The target is a DUF4189 domain-containing protein.

Target sequence: MKSRRLTVLCMALLWSGQVVSADLVEPSEPPQEEKGIWAAIAYSQTDTKYGFFWGADKRQEAKDIAQKYCENAGGKACNVVTVFRNHRHWTDDDKTGFPYKHCGALAVADKVEHRFTPWGVNSAETRREAEDLALQACEAGGTQCKIREWVCT

Starting minibinder sequence: QLSPEEKAEKLAKEVIRLLEAGELEEARKAYKEFYEHLYENRGSQKFLEYSKKYQPQVLEELERVLQ

Predicted structure:
Amino acid sequence: MKSRRLTVLCMALLWSGQVVSADLVEPSEPPQEEKGIWAAIAYSQTDTKYGFFWGADKRQEAKDIAQKYCENAGGKACNVVTVFRNHRHWTDDDKTGFPYKHCGALAVADKVEHRFTPWGVNSAETRREAEDLALQACEAGGTQCKIREWVCT
Amino acid sequence: QLSPEEKAEKLAKEVIRLLEAGELEEARKAYKEFYEHLYENRGSQKFLEYSKKYQPQVLEELERVLQ
Repeated sequence: MKSRRLTVLCMALLWSGQVVSADLVEPSEPPQEEKGIWAAIAYSQTDTKYGFFWGADKRQEAKDIAQKYCENAGGKACNVVTVFRNHRHWTDDDKTGFPYKHCGALAVADKVEHRFTPWGVNSAETRREAEDLALQACEAGGTQCKIREWVCT
Repeated sequence: QLSPEEKAEKLAKEVIRLLEAGELEEARKAYKEFYEHLYENRGSQKFLEYSKKYQPQVLEELERVLQ
């Protein structure tokens, strides 16, 4: 008689206590087009100010923060010039022990010849590739360019 | 107590040391700690700009080791 009541109370206590141990499951993955860790670079070509952010769960978040940081630096004509992602979340495991990364770069012309400072952007799996491609894009019109900024995510 | 910037430097150096020594499992753990520290502080624009001082060295060493 006492054991049946204790069993019911123990079951109720165990029921309440066991809820704690089962709630740490990985969150659902986002849709494929939103999956990844986002970064962006913003640039103001009238005053050469820039901003960047990495590690955003959403494309728009990366864009908004990069824009804000460019404006915080004093940029008067800030626009996001590249947005890119690492297609892996930081919880992904590719068994190398290190997550994949994706990098973006901004190259800008050495000199302003008119009201316009030429620029180029690109992204790639490595910093070196992203920088090389950004320089190629910036220099396509015959001007000499330098890397202004890069970011990996 | 270390500042966020000083801690980032210390963690970056530890990752590089372990990668150069070929201690990949330990390097993985050190890199995760470095990454998490950068991630936690990325909301500070000054920290983001400062972290660029050491992040390239870590990334270059990773590329060299992982192909």

Every structure and every effect on binding reported here comes from computation, not from experiment.

## Candidate 1: Glu63Met

Glu63, in binder helix 3, lies against target Lys101 and Thr126 and forms a salt bridge with the lysine. Glu63Met is predicted to weaken binding sharply and is discarded. The candidate cannot be placed reliably on the target, so its contacts are unknown. Losing the negative charge beside target Lys101 is a plausible cause.

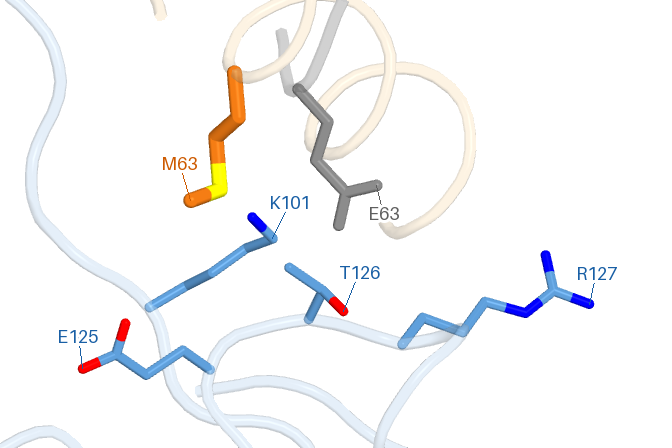
Glu63Met overlaid on the parent pose, with the old side chain gray, the new one orange, and target Lys101, Glu125, Thr126 and Arg127 blue. Throughout, dashed lines are the polar contacts of just the one model drawn; the text counts only contacts that most of the models share.

## Candidate 2: Leu48Trp

Leu48, in binder helix 3, sits among target Phe52, Phe53, Trp54 and Tyr69. Compared with the parent sequence, the binder carrying Leu48Trp loses predicted affinity and is dropped. The tryptophan reaches only target Phe52 and Trp150, and binder Gln45 loses its hydrogen bonds to target Tyr69 and Asn72. The indole is probably too bulky for the space leucine occupies.

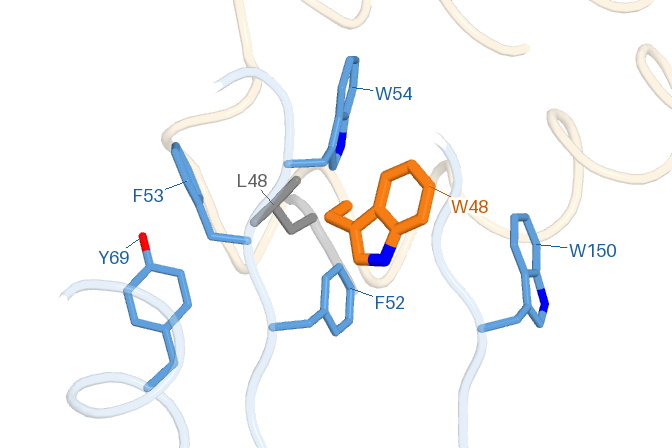
Leu48Trp with target Phe52, Phe53, Trp54, Tyr69 and Trp150.

## Candidate 3: Tyr35Phe

Tyr35, in binder helix 2, rests against target Trp54 and Trp90. Tyr35Phe falls far short of the parent sequence in predicted binding and is not kept. Phenylalanine touches the same tryptophans, so the contacts do not explain the cost of removing the hydroxyl.

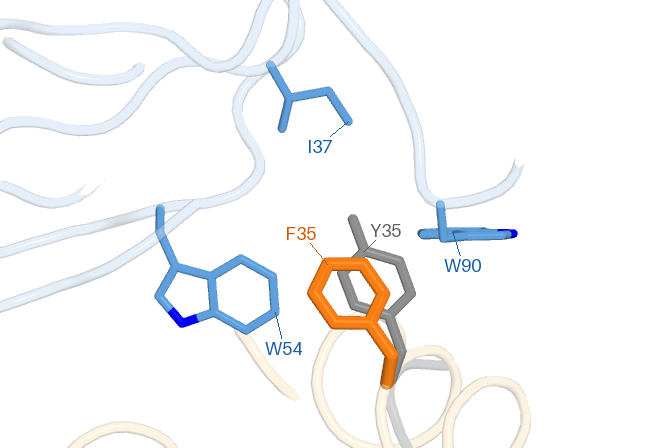
Tyr35Phe with target Ile37, Trp54 and Trp90.

## Candidate 4: Leu48Gln + Gln55Leu

In binder helix 3, Leu48 contacts the aromatic cluster around target Trp54, and Gln55 contacts target Trp150. Leu48Gln + Gln55Leu is expected to strengthen binding, and this candidate becomes the parent sequence.

The binder shifts position. Gln48 hydrogen-bonds to the backbone and side chain of target Trp54, Leu55 meets target Thr153, and binder Tyr39 and Arg42 engage target Asp57. The glutamine amide may satisfy polar groups that leucine cannot, but neither substitution is tested alone.

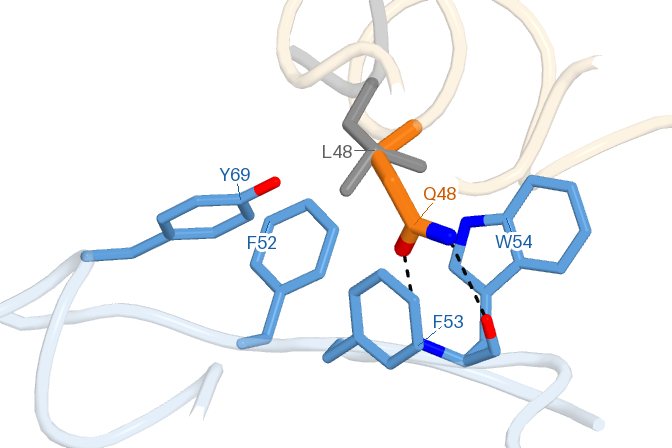
Leu48Gln with target Phe52, Phe53, Trp54 and Tyr69.

## Candidate 5: Leu62Ala

Leu62, late in binder helix 3, touches target Phe98. Relative to the parent sequence, the binder carrying Leu62Ala gains predicted affinity, and the substitution is carried forward. Alanine keeps the contact, and binder Leu19 and Arg28 return to the same ring, although binder Glu63 loses its salt bridge. The smaller side chain probably lets target Phe98 settle among the binder helices.

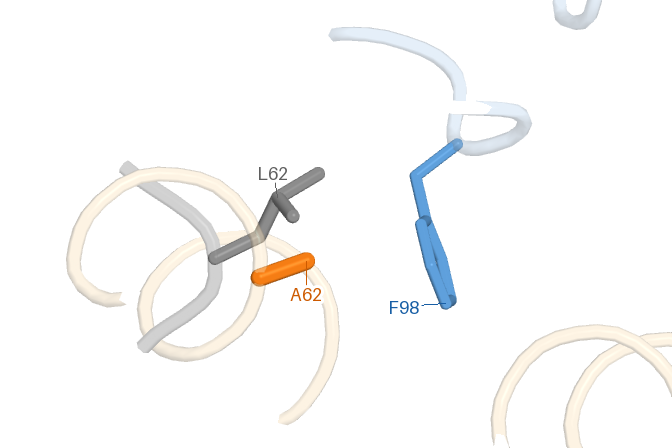
Leu62Ala with target Phe98.

## Candidate 6: Arg28Lys + Leu38Phe

In binder helix 2, Arg28 hydrogen-bonds to the target Thr96 backbone and touches target Phe98, while Leu38 contacts target Trp54. Arg28Lys + Leu38Phe roughly matches the parent sequence in modelled binding and is not adopted. Both new residues keep the aromatic contacts, but lysine lacks the hydrogen bond. Both substitutions appear tolerated, unless their effects cancel.

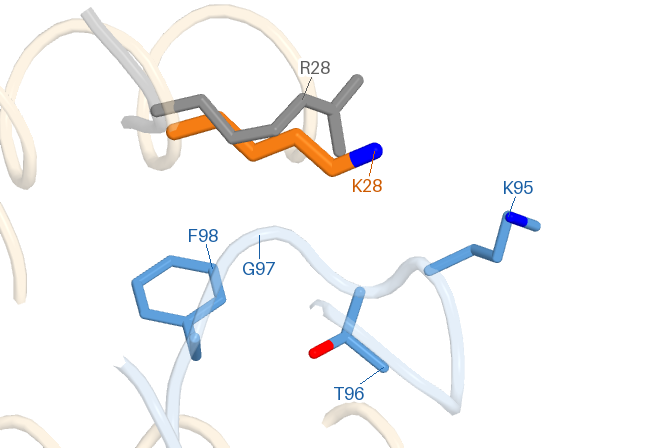
Arg28Lys with target Lys95, Thr96, Gly97 and Phe98.

## Candidate 7: Lys29Glu

Lys29, in binder helix 2, has no lasting contact with the target. Lys29Glu is predicted to leave binding essentially unchanged, and the parent sequence stands. Glutamate finds no partner either, which probably explains why reversing the charge matters so little.

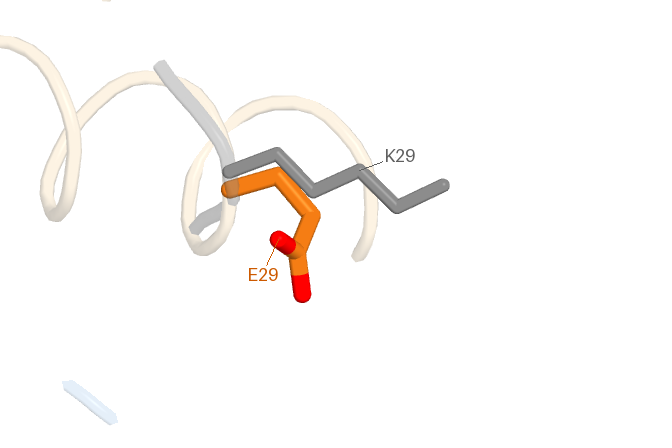
Lys29Glu, with no target residue near enough to draw.

## Candidate 8: Tyr31Trp + Leu38Phe

In binder helix 2, Tyr31 lies against target loop residues Phe98 and Pro99, and Leu38 against target Trp54. Compared with the parent sequence, the binder carrying Tyr31Trp + Leu38Phe shows a large loss of computed affinity and is discarded.

Phe38 still touches target Trp54, but Trp31 makes no stable contact and binder Arg28 leaves target Phe98. Because Leu38Phe appears tolerated in candidate 6, a poor fit of the larger ring at position 31 is the likelier cause, though it is not isolated.

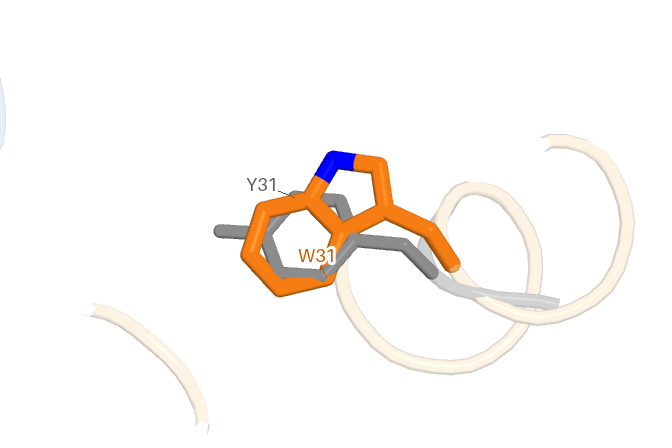
Tyr31Trp, with the parent binder overlaid on the new pose and no target residue near enough to draw.

## Candidate 9: Glu60Arg

Glu60, in binder helix 3, lies alongside target Lys101 and forms a salt bridge with it. Glu60Arg underperforms the parent sequence in predicted binding and is dropped. Arginine only grazes the lysine, and binder Pro56 loses contact with target Trp150. Replacing an attractive pair with like charges probably accounts for the decline.

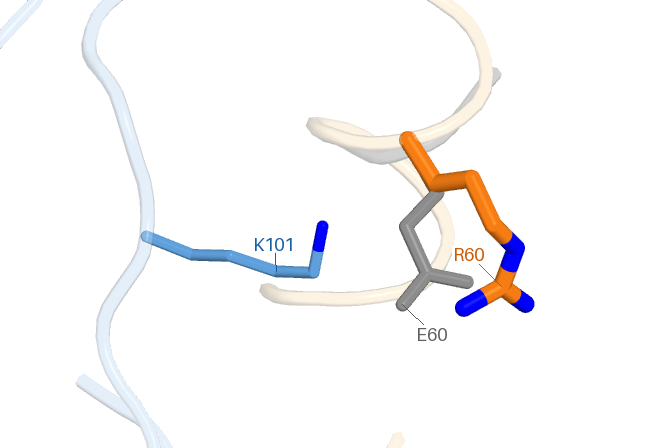
Glu60Arg with target Lys101.

## Candidate 10: Gln45Leu + Leu66Asp

At opposite ends of binder helix 3, Gln45 touches target Tyr69 and Leu66 touches target Thr96 and Phe98. Gln45Leu + Leu66Asp is expected to weaken binding greatly and is not kept. Leu45 stays on the tyrosine, whereas Asp66 disengages from the target and binder Glu60 loses its salt bridge. A carboxylate is probably a poor neighbour for target Phe98, although either substitution could contribute.

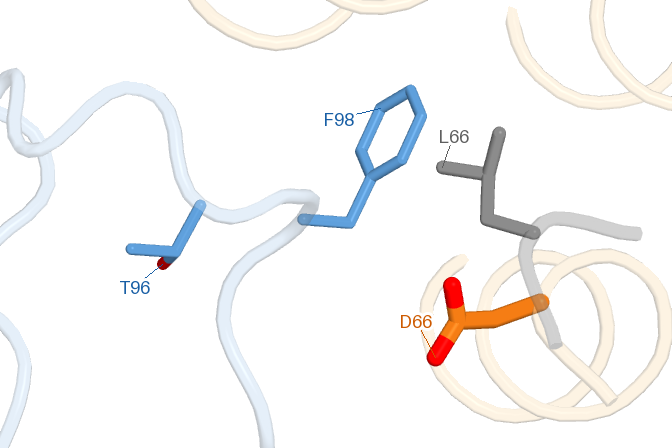
Leu66Asp with target Thr96 and Phe98.

## Candidate 11: Lys29Glu + Pro56Leu

Binder Lys29 has no regular target partner, while Pro56, within helix 3, contacts target Lys101, Trp150 and Cys152. Relative to the parent sequence, the binder carrying Lys29Glu + Pro56Leu gains predicted affinity, and both substitutions are carried forward.

Leu56 keeps the proline's partners and adds target Arg127. Binder Val15 reaches target Phe98, binder Leu55 reaches target Trp54, and the salt bridge to target Lys101 passes from binder Glu60 to Glu63. Since Lys29Glu alone is neutral, Pro56Leu probably supplies the gain. Leucine offers more nonpolar surface and restores a backbone NH, which may make the helix more regular.

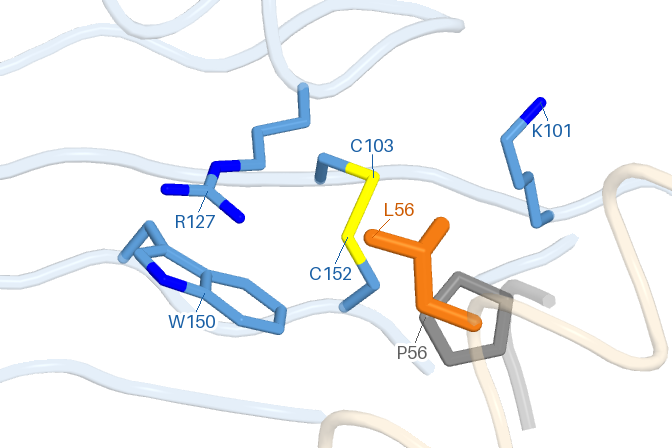
Pro56Leu with target Lys101, Cys103, Arg127, Trp150 and Cys152.

## Candidate 12: Tyr39Asn

Tyr39, in binder helix 2, touches and hydrogen-bonds to target Asp57. Tyr39Asn is about level with the parent sequence in computed binding and is not adopted. Asparagine makes no persistent contact, but binder Arg42 gains a hydrogen bond to the target Gly55 backbone, which may compensate.

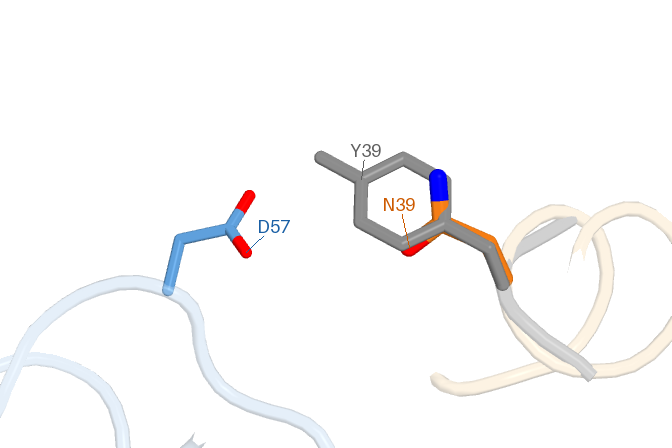
Tyr39Asn with target Asp57.

## Candidate 13: Leu38Phe + Leu56Lys

Binder Leu38 contacts target Trp54, and binder Leu56 sits among target Lys101, Arg127, Trp150 and Cys152. Leu38Phe + Leu56Lys is predicted to weaken binding severely and is discarded.

The binder moves, with Phe38 still on target Trp54. Lys56 rests only against target Trp150 and brings its positive charge near target Arg127. Repulsion and lost packing at position 56 are the likely causes, given the apparent tolerance of Leu38Phe in candidate 6.

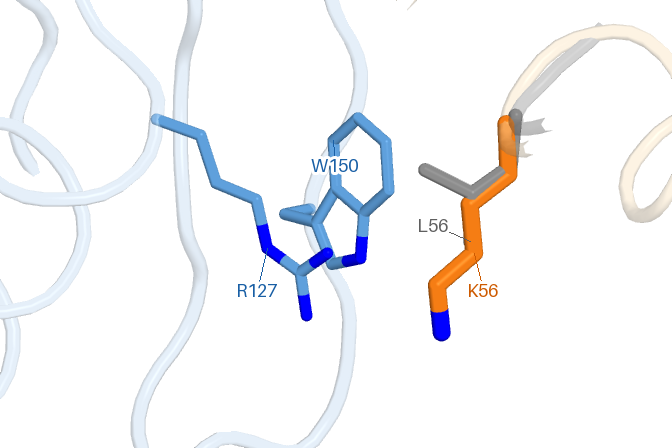
Leu56Lys with target Arg127 and Trp150, the parent binder overlaid on the new pose.

## Candidate 14: Lys52Tyr + Glu63Arg

Lys52, in binder helix 3, lies against target Phe52, Trp54 and Trp150, forms a salt bridge with target Glu149 and hydrogen-bonds to the target Trp150 backbone. Binder Glu63 pairs with target Lys101. Lys52Tyr + Glu63Arg falls far below the parent sequence in predicted binding and is dropped.

No dependable model of the complex emerges, so the new contacts are unknown. Each substitution removes a charge that complements the target, and either or both could be responsible.

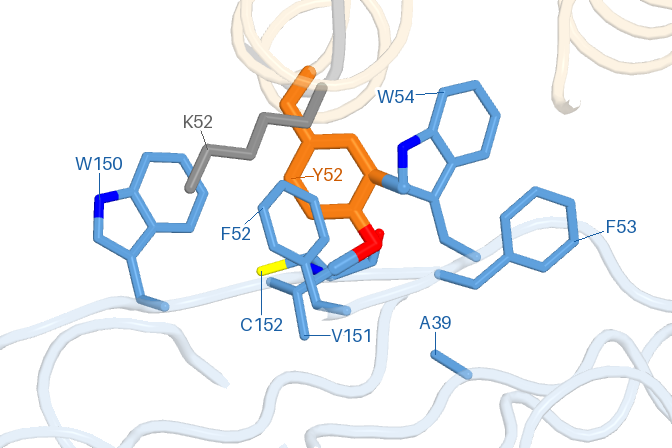
Lys52Tyr with nearby target residues, including Phe52, Trp54 and Trp150.

## Candidate 15: Arg28Glu

Binder Arg28 now hydrogen-bonds to the backbone of target Lys95 and Thr96 and rests against the threonine. Compared with the parent sequence, the binder carrying Arg28Glu shows little change in predicted affinity and is not retained. Glutamate loses the hydrogen bonds but touches target Thr96 and Gly97, suggesting that those bonds add little.

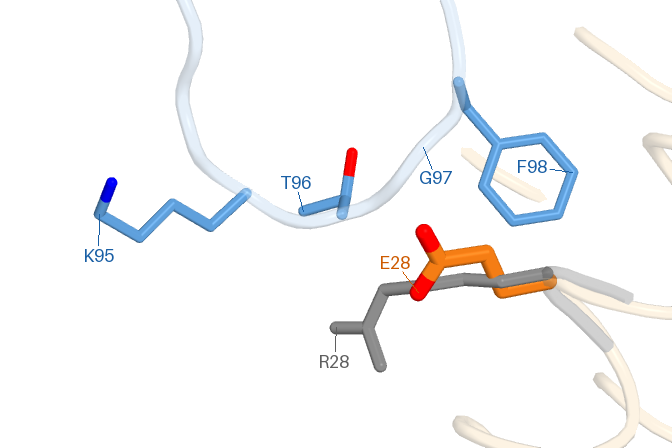
Arg28Glu with target Lys95, Thr96, Gly97 and Phe98.

## Candidate 16: Glu63Asp

Binder Glu63 both packs against target Lys101 and pairs with its charge. Glu63Asp roughly matches the parent sequence in modelled binding, so glutamate stays. The shorter aspartate gives up the packing but keeps the salt bridge. Together with the methionine and arginine candidates, this suggests that charge matters more than length here.

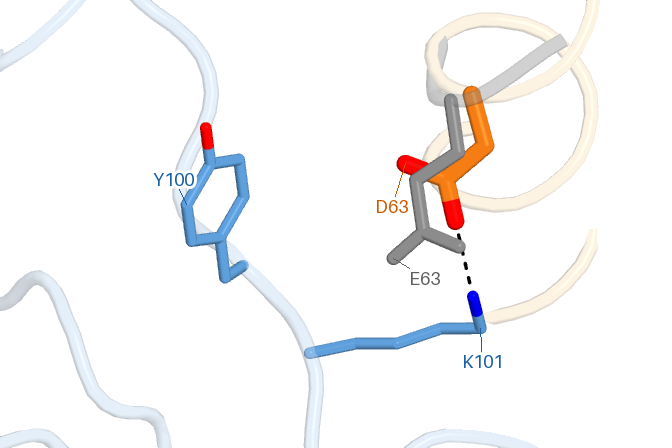
Glu63Asp with target Tyr100 and Lys101.

## Final design and target preferences

Candidate 11 is the best design overall, with predicted binding far stronger than at the start and a confidently modelled interface. It carries Lys29Glu + Leu48Gln + Gln55Leu + Pro56Leu + Leu62Ala.

Final sequence: QLSPEEKAEKLAKEVIRLLEAGELEEAREAYKEFYEHLYENRGSQKFQEYSKKYLLQVLEEAERVLQ

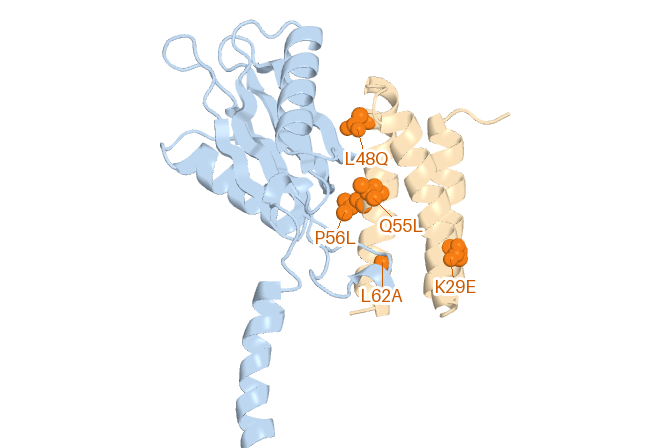
The final complex, with the target pale blue, the binder pale orange, and side chains that differ from the start as orange spheres.

The predictions favor a binder that covers two aromatic regions of the target. On the strands bearing target Trp54 and Trp150, they favor a hydrogen-bonding glutamine at binder position 48 together with leucine at 55, and leucine in place of proline at 56. Around the target's Phe98 loop, they favor a small alanine at binder position 62, with tyrosine at 31 and nonpolar side chains at 15, 19 and 66.

The favored charges complement the target: lysine at binder position 52 near target Glu149, and acidic residues at 60 and 63 near target Lys101, even though neither acid keeps its salt bridge in every improved design. Tyrosine is preferred to phenylalanine at binder position 35 for reasons that remain unclear, while positions 28, 29 and 39 tolerate the substitutions tried.

In the binder, the predictions argue against tryptophan at 48, arginine at 60 and methionine at 63. With less certainty, because these are tested only in pairs, they also disfavor tryptophan at 31, tyrosine at 52, positive charge at 56 or 63, and aspartate at 66.